Side-chain swaps in a nanobody directed at a DUF3139 domain-containing protein

The starting design is a 116-residue nanobody (VHH), modelled with its CDR3 loop and one framework face lying against a helix of a DUF3139 domain-containing protein from Bacillota. All structures and effects on binding described here are computed estimates, and none has been tested by experiment.

Starting design: EVQLVESGGGLVQPGRSLTLSCAASGFTFSIKFMGWYRQAPGKQRELVAAILDGRTKYADSVKGRFTISRDNAKNSIYLQMNSLRPEDTALYYCAAVNIRILDLYWGQGTQVTVSS

Target: MKAKKKRRLLLLIAILAILAYQYPVQKFLASKKFEAYLTAQGVSREQIESEEMIKDWKQGGYLVIVIFQDDPNYKYYYHYGLWTHHRGENLKFHQMSLEIIDIQKSMVLDEPYEGKCKYPPISE

Backbone model:
Amino acid sequence: MKAKKKRRLLLLIAILAILAYQYPVQKFLASKKFEAYLTAQGVSREQIESEEMIKDWKQGGYLVIVIFQDDPNYKYYYHYGLWTHHRGENLKFHQMSLEIIDIQKSMVLDEPYEGKCKYPPISE
Amino acid sequence: EVQLVESGGGLVQPGRSLTLSCAASGFTFSIKFMGWYRQAPGKQRELVAAILDGRTKYADSVKGRFTISRDNAKNSIYLQMNSLRPEDTALYYCAAVNIRILDLYWGQGTQVTVSS
């Protein structure tokens, strides 16, 4: 019974360290990938009306929710995680995907994007 | 080491032309996105022109005046700036994005000043 109280404490510390490392690292990576995605979309930071970064408990990873000043009818959902899905593609590992929602219709915006949103998803 | 080096900036009079160059080196992957951004004092960095897979995009403020081009043999992009205006005065940056892994690279910038 007195056997490895220290072992259980070290295991707890290791688990907490892993959790702490995973969340800050994922958040940092998400912010880096988000900046690259915005750059590839040709977005200037001044065009961002609101930006919220939250942990995505449903799908895992991080979600960046954006409304742009010059595109206020659409909500941009940038998802970063171990598993991401681009529309029309297989599940991708450790990347970022973009889903755009028409606020009034409460509907996901689909192709073609011309004449609709201002900052469509980048494609490979 | 991955590097983007801009050149060709300078002081020019309104209505004149200038060509910027950006040479990319140290990349071990195909660069699909390259572009030009600019930042005026007290303002945020903004897109000027970009090329993604041969498709070009321009900021509305420069359409018809600026032309972006790419030389794949030299791994370089160019920005031909015609009919320059004082509001084009800014530090111009070259950017590249590896869109597969979303890595972003910036150059150090080249200054363009349009003044009488």
């Amino acid at each position: 019974m007195k056997a490895k109280k220290k072992r259980r404490l070290l295991l707890l510390i290791a688990i907490l360290a892993i959790l702490a490392y995973q969340y800050p690292v994922q958040k940092f990576l998400a912010s880096k990938k988000f900046e690259a995605y915005l750059t590839a979309q040709g977005v200037s930071r001044e065009q961002i009306e609101s930006e919220e970064m939250i942990k995505d408990w449903k799908q895992g990873g991080y979600l960046v929710i954006v409304i742009f000043q010059d595109d206020p009818n659409y909500k941009y959902y940038y998802h970063y995680g171990l598993w991401t899905h681009h529309r029309g593609e297989n599940l991708k590992f450790h990347q970022m995907s973009l889903e755009i929602i028409d606020i009034q219709k409460s509907m996901v915006l689909d192709e073609p994007y011309e004449g609709k949103c201002k900052y469509p998803p980048i494609s490979e | 080491e991955v590097q983007l080096v801009e050149s060709g900036g300078g002081l020019v009079q309104p209505g004149r032309s200038l060509t910027l160059s950006c040479a990319a080196s140290g990349f071990t992957f195909s660069i699909k996105f390259m572009g030009w951004y600019r930042q005026a004092p007290g303002k945020q960095r903004e897109l000027v022109a970009a090329i993604l897979d041969g498709r070009t995009k321009y900021a509305d403020s420069v359409k018809g005046r600026f032309t972006i081009s790419r030389d794949n043999a030299k791994n370089s992009i160019y920005l031909q700036m015609n009919s320059l205006r004082p509001e084009d005065t800014a530090l111009y940056y070259c950017a590249a994005v590896n869109i597969r892994i979303l890595d972003l690279y910036w150059g150090q910038g080249t200054q363009v000043t349009v003044s009488s």

Residues are numbered sequentially along each chain, without an antibody numbering scheme. In the binder's CDR3, Leu102 rests on target Lys33, Ala36 and Tyr37, and Leu104 on target Glu35, Ala36 and Thr39. Target Lys33 forms a salt bridge with binder Asp103 and a hydrogen bond with the backbone of binder Ile101. Binder Phe33, Tyr37, Val97 and Trp106 gather around target Thr39. Farther along, binder Lys57 bonds to the backbone of target Gln41, binder Leu47 covers target Gly42, and binder Gln44 meets target Arg45 and Glu46. Each variant is compared with the parent, meaning the best design at that point.

The first variant carries p.Phe33Tyr in CDR1, where the phenylalanine lies against target Thr39 and Ala40. By the model's reckoning, it is a stronger binder than the starting design. Tyr33 keeps the contact with target Ala40 and gives up Thr39, while binder Val97 now also reaches target Ala36 and Ala40. The added hydroxyl may shift the ring enough to let CDR3 settle closer to the helix. This variant becomes the parent.

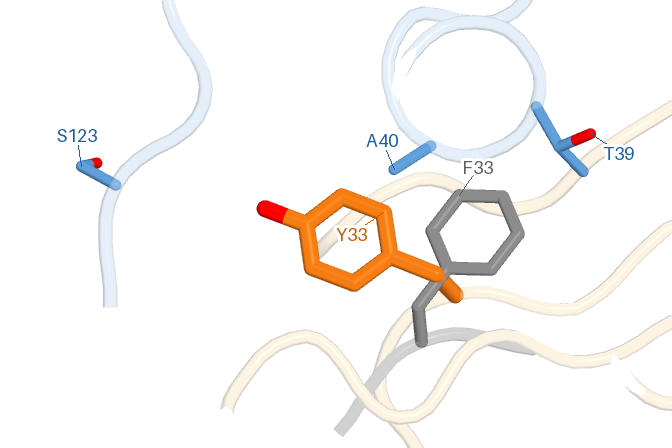
The p.Phe33Tyr swap, with the old side chain in gray, the new one in orange, and target Thr39, Ala40 and Ser123 in blue. Throughout, dashed lines are the polar contacts of just the one model drawn; the text goes by what most predictions agree on, which may be fewer bonds.

In CDR2, p.Asp53Tyr replaces an aspartate that has no lasting contact with the target. For this binder, the swap is predicted to hinder binding severely. The model cannot place the variant with confidence, so there are no contacts to explain why exchanging a small acid for a large ring costs so much here. The parent keeps Asp53.

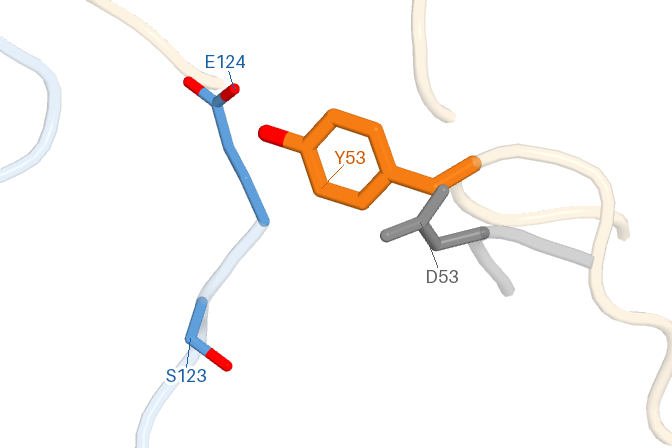
The p.Asp53Tyr swap beside target Ser123 and Glu124.

Three CDR3 swaps come together in p.Val97Gly, p.Ile99Leu and p.Leu102Val. In the parent, Val97 touches target Ala36, Thr39 and Ala40, Ile99 touches target Ile122, and Leu102 touches target Lys33, Ala36, Tyr37 and Met96. With these swaps in place, the modelled binder appears to fall far short of the parent, and no reliable complex emerges. Two hydrophobic side chains shrink and a third changes shape, which could loosen the loop's fit, although this variant cannot separate their effects.

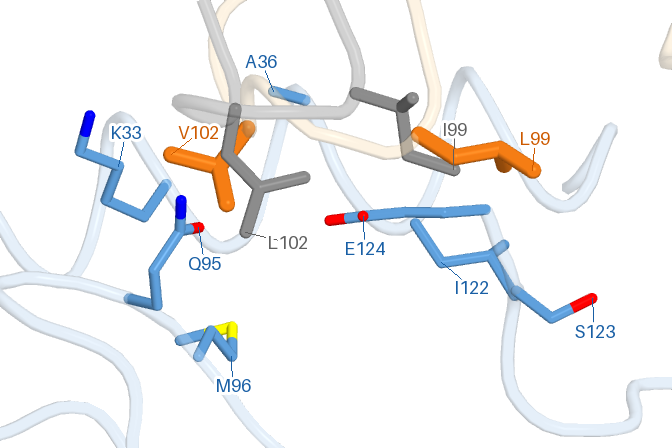
The p.Leu102Val and p.Ile99Leu swaps laid onto the parent's pose, near target Lys33, Ala36, Met96 and Ile122.

The swap p.Leu52Phe enlarges a CDR2 residue that only grazes target Thr39, Ala40, Gln41 and Gly42. For this variant, we would expect weaker binding than the parent's. The phenylalanine still only brushes target Ala40 to Gly42, and a new hydrogen bond from binder Lys32 to the backbone of target Glu124 does not compensate. The end of the helix seems to offer no pocket for the ring.

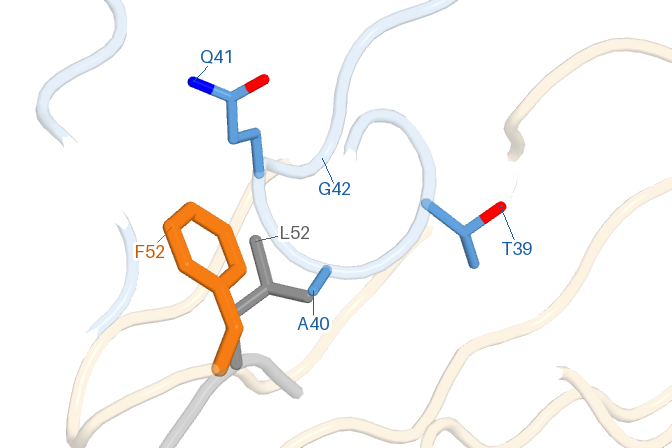
The p.Leu52Phe swap beside target Thr39, Ala40, Gln41 and Gly42.

The next variant combines p.Tyr33Gln, p.Ile99Thr and p.Asp103Gly. The original side chains contact target Ala40, contact target Ile122 and pair with target Lys33, respectively. The model rates it a far weaker binder than the parent and finds no dependable placement for it. Two packing residues become more polar and the acid of a salt bridge disappears, and any of these could contribute.

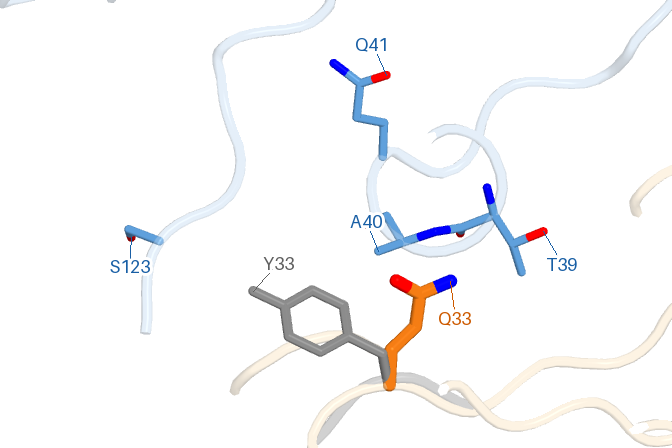
The p.Tyr33Gln swap laid onto the parent's pose, with target Thr39, Ala40, Gln41 and Ser123.

Another combination is p.Lys57Leu, p.Val97Asn and p.Asp103Phe. In the parent, Lys57 lies on target Gly42 and bonds to its backbone, Val97 covers target Ala36, Thr39 and Ala40, and Asp103 pairs with target Lys33. For this binder, the set is computed to hinder binding greatly, leaving its position on the target uncertain. A chemical mismatch is plausible, since nonpolar groups replace two polar partners while an amide faces methyl groups, but no single swap can be blamed.

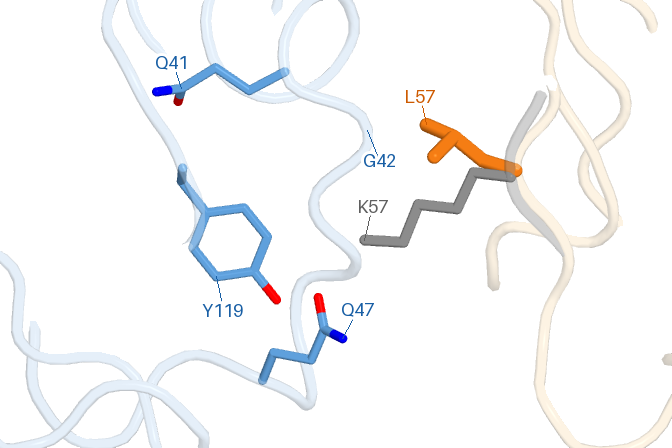
The p.Lys57Leu swap laid onto the parent's pose, with target Gln41, Gly42, Gln47 and Tyr119.

In CDR1, p.Ser30Gly removes a small side chain that makes no consistent target contact. With the glycine in place, the binder appears in the model to match the parent. Gly30 also stays clear of the target, and a backbone hydrogen bond gained between binder Leu102 and target Lys33 brings no evident advantage. The position probably lies too far from the interface to matter much, and the parent is retained.

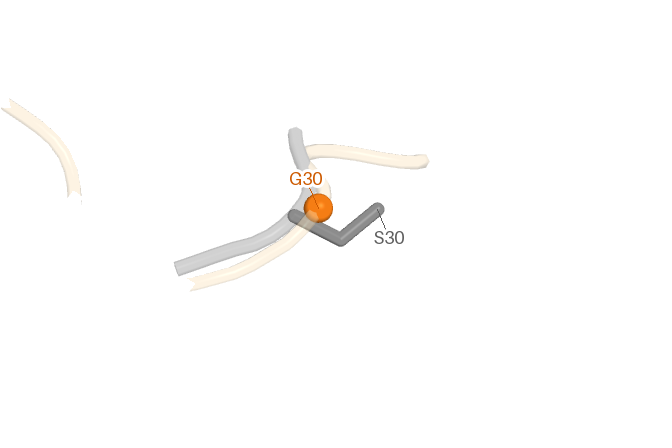
The p.Ser30Gly swap, with no target residue near enough to be drawn.

The swaps p.Leu52Thr, p.Lys57His and p.Ile101His are made together. Binder Leu52 skims target Thr39 to Gly42, binder Lys57 touches and bonds to target Gly42, and the backbone of binder Ile101 bonds to target Lys33. We would expect this variant to bind more weakly than the parent. Thr52 skims only target Thr39 and Ala40, His57 stays on target Gly42 without the hydrogen bond, and His101 preserves the backbone bond. Binder Val97 loses target Ala36 and Ala40, while binder Tyr37 and Asp60 gain hydrogen bonds to target Thr39 and Gln47, and binder Leu47 reaches target Ser44. Contact seems to shift from CDR3 toward the framework at a net cost, though which swap drives this is unresolved.

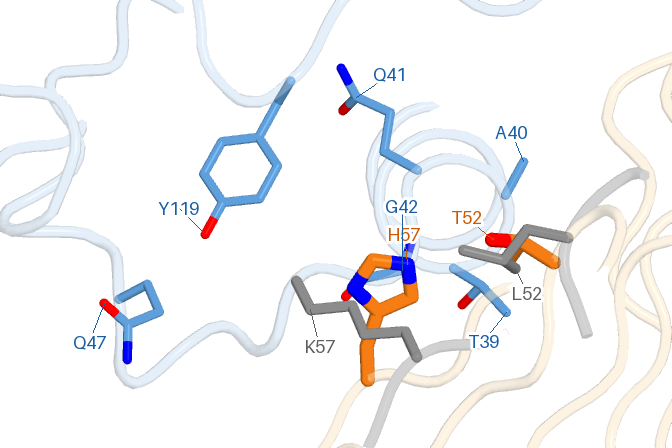
The p.Lys57His and p.Leu52Thr swaps, with target Thr39 to Gly42, Gln47 and Tyr119.

On its own, p.Ile99Leu moves a methyl branch in the side chain that rests on target Ile122. By the model's reckoning, the variant is a much weaker binder than the parent. Leu99 still meets target Ile122, but binder Leu104 loses target Glu35, and the like-charged Glu46 residues of the two chains move apart. These modest changes do not account for so large a drop. One possibility is that isoleucine's branch next to the backbone helps hold CDR3 in shape.

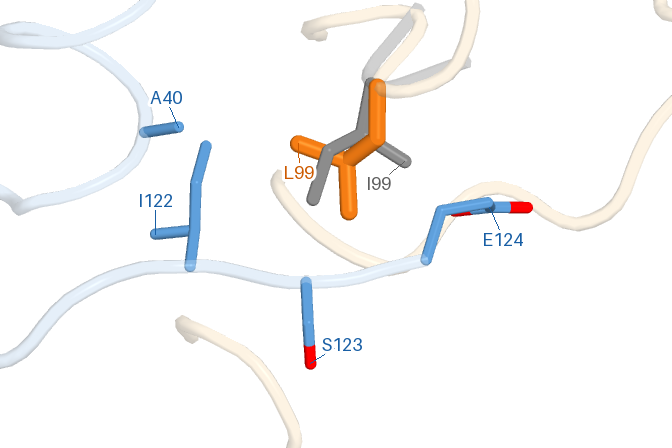
The p.Ile99Leu swap, with target Ala40, Ile122, Ser123 and Glu124.

With p.Tyr33Asn, a short amide replaces the ring lying on target Ala40. For this binder, the swap is predicted to hinder binding. Asn33 forms a hydrogen bond to the backbone of target Ala40, but the ring's packing is gone and binder Val97 loses target Ala36. Aromatic surface is apparently worth more here than a polar bond that must compete with water.

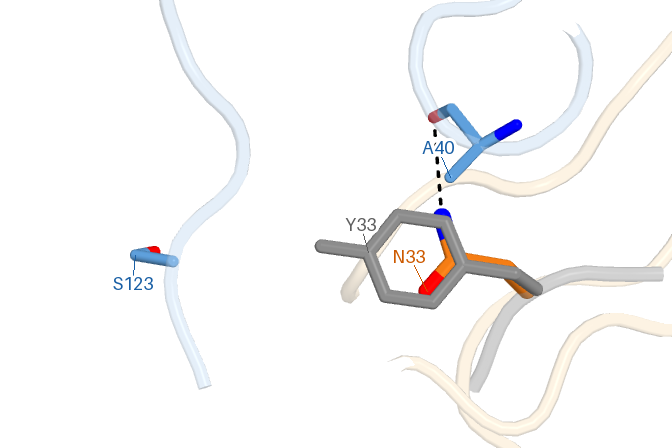
The p.Tyr33Asn swap beside target Ala40 and Ser123.

A further variant joins p.Tyr33Asn to p.Val97Leu and p.Leu102Thr. Between them, the three parent residues cover target Lys33, Ala36, Tyr37, Thr39 and Ala40 on the helix, as well as target Met96. With all three swaps in place, the binder appears to underperform the parent by a wide computed margin, and no trustworthy pose is found. Because p.Tyr33Asn alone costs less, one or both CDR3 swaps probably add to the loss.

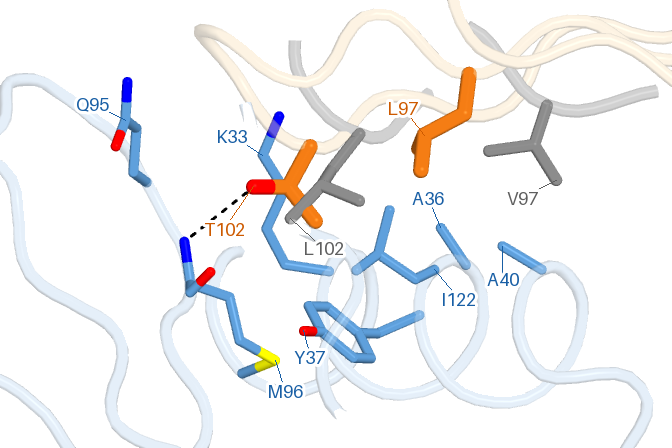
The p.Leu102Thr and p.Val97Leu swaps, with target Lys33, Ala36, Tyr37, Ala40 and Met96.

The swap p.Leu104Tyr puts an aromatic ring where leucine sits against target Glu35, Ala36 and Thr39. For this variant, we would expect binding far weaker than the parent's. The model does not settle on a complex. A long, rigid ring may be unable to fit against this turn of the helix without pushing the neighbouring binder residues away.

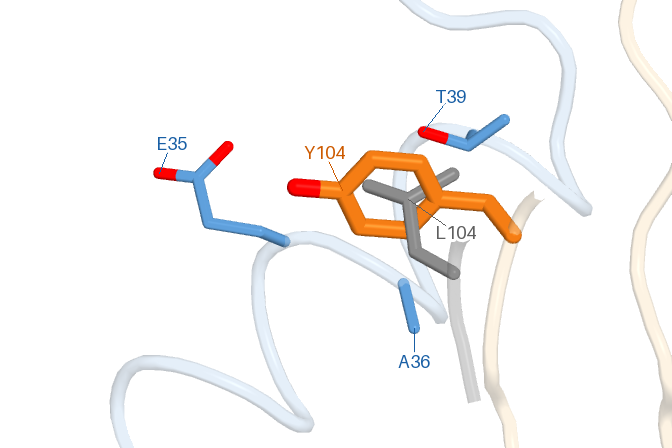
The p.Leu104Tyr swap beside target Glu35, Ala36 and Thr39.

Next come p.Tyr33Pro, p.Ile101Glu and p.Leu104Phe. In the parent, Tyr33 rests on target Ala40, Ile101 bonds through its backbone to target Lys33, and Leu104 covers target Glu35, Ala36 and Thr39. The model judges this a far weaker binder than the parent and gives it no convincing placement. Proline could distort the backbone, and phenylalanine at 104 could crowd the helix as proposed for tyrosine, but none of the three swaps is tested alone.

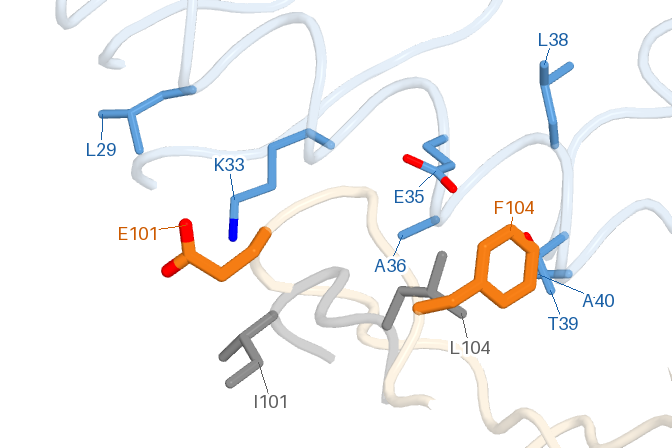
The p.Leu104Phe and p.Ile101Glu swaps laid onto the parent's pose, near target Leu29, Lys33, Glu35, Ala36 and Thr39.

The single swap p.Ile101Tyr changes the CDR3 residue whose backbone bonds to target Lys33. For this binder, it is predicted to be neutral for binding. Tyr101 makes the same bond, which needs only the binder's main-chain atoms and so probably leaves the side chain some freedom. The parent keeps Ile101.

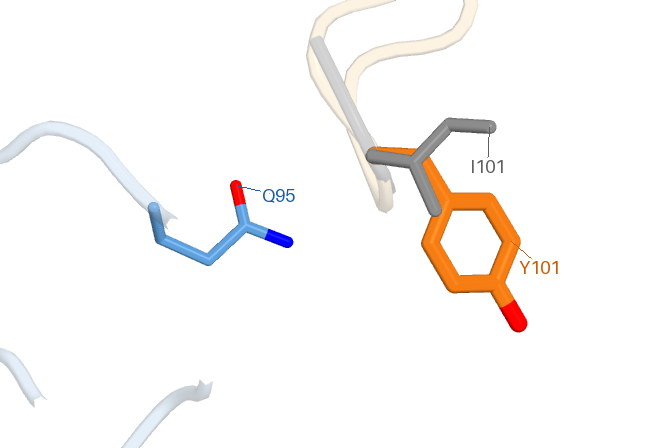
The p.Ile101Tyr swap near target Gln95.

In p.Leu104Thr, a shorter, more polar residue replaces the leucine on target Glu35, Ala36 and Thr39. With threonine in place, the modelled binder appears to underperform the parent. Thr104 makes only glancing contact with target Ala36 and Thr39. Binder Val97 loses target Ala36 and binder Asp103 loses its salt bridge, although binder Tyr33 picks up target Ile122. Together with the tyrosine result, this suggests that leucine is about the size that fills the space and steadies the surrounding loop.

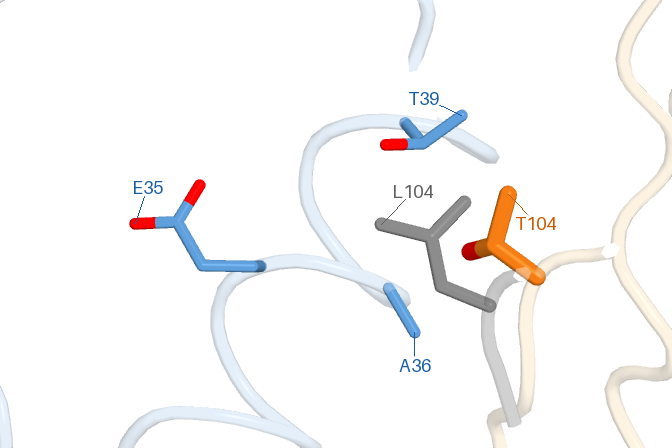
The p.Leu104Thr swap beside target Glu35, Ala36 and Thr39.

Taken alone, p.Leu102Val shortens the side chain that touches target Lys33, Ala36, Tyr37 and Met96. We would expect this variant to bind much more weakly than the parent, and its pose cannot be assigned with confidence. Leucine spans the target's helix and a nearby strand, and valine, though also hydrophobic, probably lacks the reach. Like p.Ile99Leu, this swap is enough by itself to produce a large predicted loss of the kind seen when both accompany p.Val97Gly.

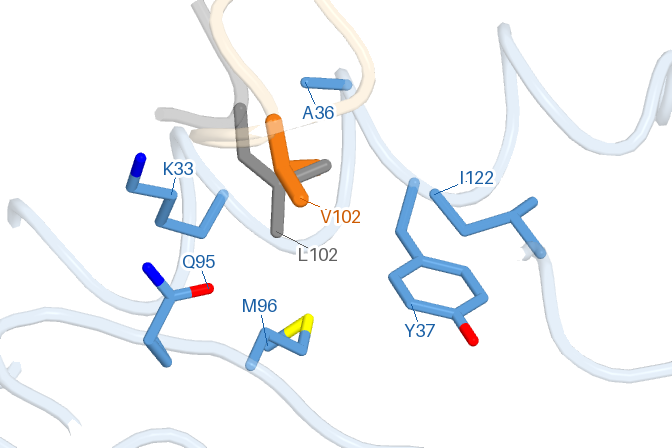
The p.Leu102Val swap, with target Lys33, Ala36, Tyr37, Gln95, Met96 and Ile122.

The swap p.Val97Leu adds one carbon to the residue facing target Ala36, Thr39 and Ala40. By the model's reckoning, the variant is a far weaker binder than the parent, with no well-defined complex. Small target side chains let the helix come close here, so a longer binder residue may prop the two surfaces apart.

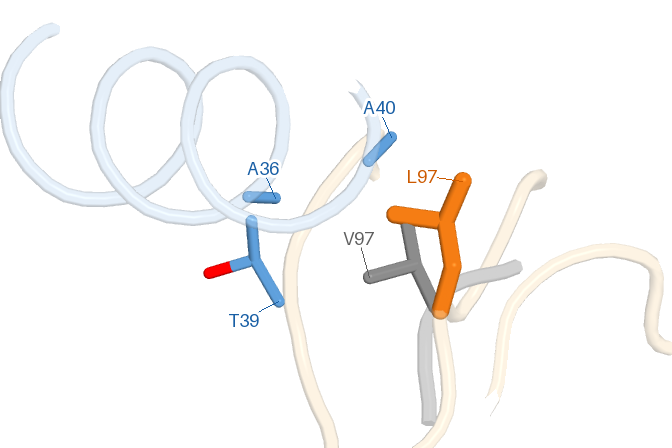
The p.Val97Leu swap laid onto the parent's pose, with target Ala36, Thr39 and Ala40.

Another variant brings together p.Ser30Gly, p.Tyr33Phe and p.Asp53Tyr. In the parent, Ser30 and Asp53 have no steady partner on the target, and Tyr33 lies on target Ala40. For this binder, the combination is predicted to help binding, and it becomes the parent. Tyr53 lies against target Ser123 and Glu124 at the end of the chain, and Phe33 covers both target Thr39 and Ala40. Binder Tyr37 gains hydrogen bonds to the backbone of target Thr39 and Val43, and binder Gln44 to that of target Glu46. Meanwhile binder Lys57 leaves target Gly42, and binder Val97 leaves target Ala36.

The ring at 53 plausibly widens the interface, yet the same swap is strongly unfavourable alongside binder Ser30 and Tyr33. Its effect therefore seems to depend on one or both accompanying swaps. Removing the hydroxyl at 33 might make room, or glycine at 30 might let CDR1 adjust, and the variants do not distinguish these explanations.

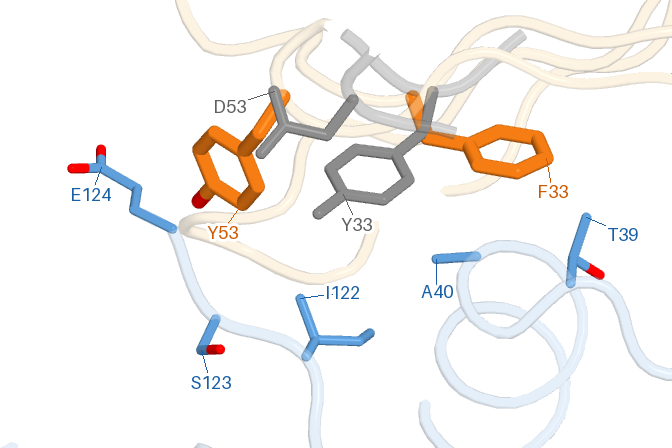
The p.Tyr33Phe and p.Asp53Tyr swaps, with target Thr39, Ala40, Ile122, Ser123 and Glu124.

On this new parent, p.Ile99Phe replaces the isoleucine touching target Ile122. With phenylalanine in place, the binder appears in the model to fall far behind the parent, and it cannot be positioned reliably. As with leucine at this site, hydrophobicity alone seems insufficient, and isoleucine's compact, branched shape may be what matters.

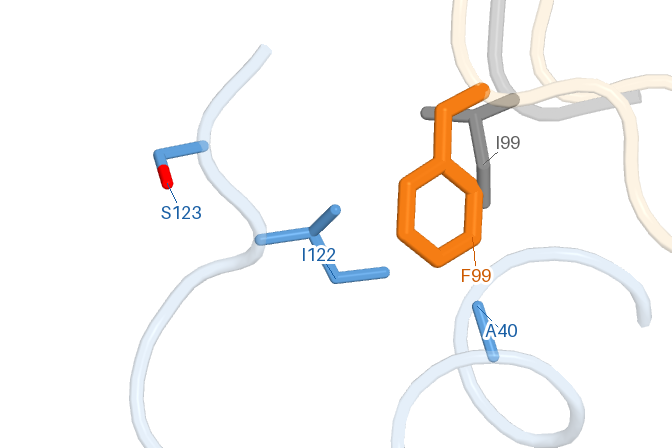
The p.Ile99Phe swap, with target Ala40, Ile122 and Ser123.

The best design overall is the variant made with p.Ser30Gly, p.Tyr33Phe and p.Asp53Tyr. Since position 33 returns to phenylalanine, it differs from the starting design only at Gly30 and Tyr53. It is predicted to bind far better than the starting design, and its interface is modelled with confidence.

Final design: EVQLVESGGGLVQPGRSLTLSCAASGFTFGIKFMGWYRQAPGKQRELVAAILYGRTKYADSVKGRFTISRDNAKNSIYLQMNSLRPEDTALYYCAAVNIRILDLYWGQGTQVTVSS

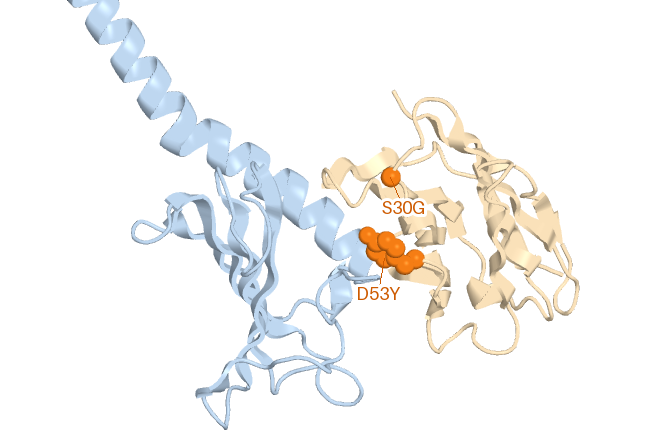
The final complex, with the target in pale blue, the binder in pale orange and the side chains that differ from the start as orange spheres.

Against this target, the predictions favor a binder that covers the helix from target Lys33 to Ala40 with closely sized hydrophobic side chains. CDR3 carries much of that fit, with a small valine at 97 against target Thr39 and Ala40, isoleucine at 99 against target Ile122, a leucine at 102 long enough to reach target Met96, and a leucine at 104 across target Glu35, Ala36 and Thr39. Binder position 33 does best with an aromatic ring, which joins framework Tyr37 and Trp106 around target Thr39.

Around this core, the favored design pairs binder Asp103 with target Lys33 and bonds to the target's backbone through binder Tyr37, Gln44, Arg55 and Lys57, although no single swap establishes the worth of these contacts. Tyrosine at binder position 53 adds contact with target Ser123 and Glu124, but is favored only in the variant that also has Gly30 and Phe33. Binder positions 30 and 101 tolerate the single swaps tried. The predictions argue against enlarging binder Val97 or Leu52, shortening Leu102, reshaping Ile99, replacing Leu104 with a ring or a short polar residue, and trading the ring at 33 for a small polar group. In the tightly packed part of CDR3, even a conservative hydrophobic swap can carry a large predicted cost.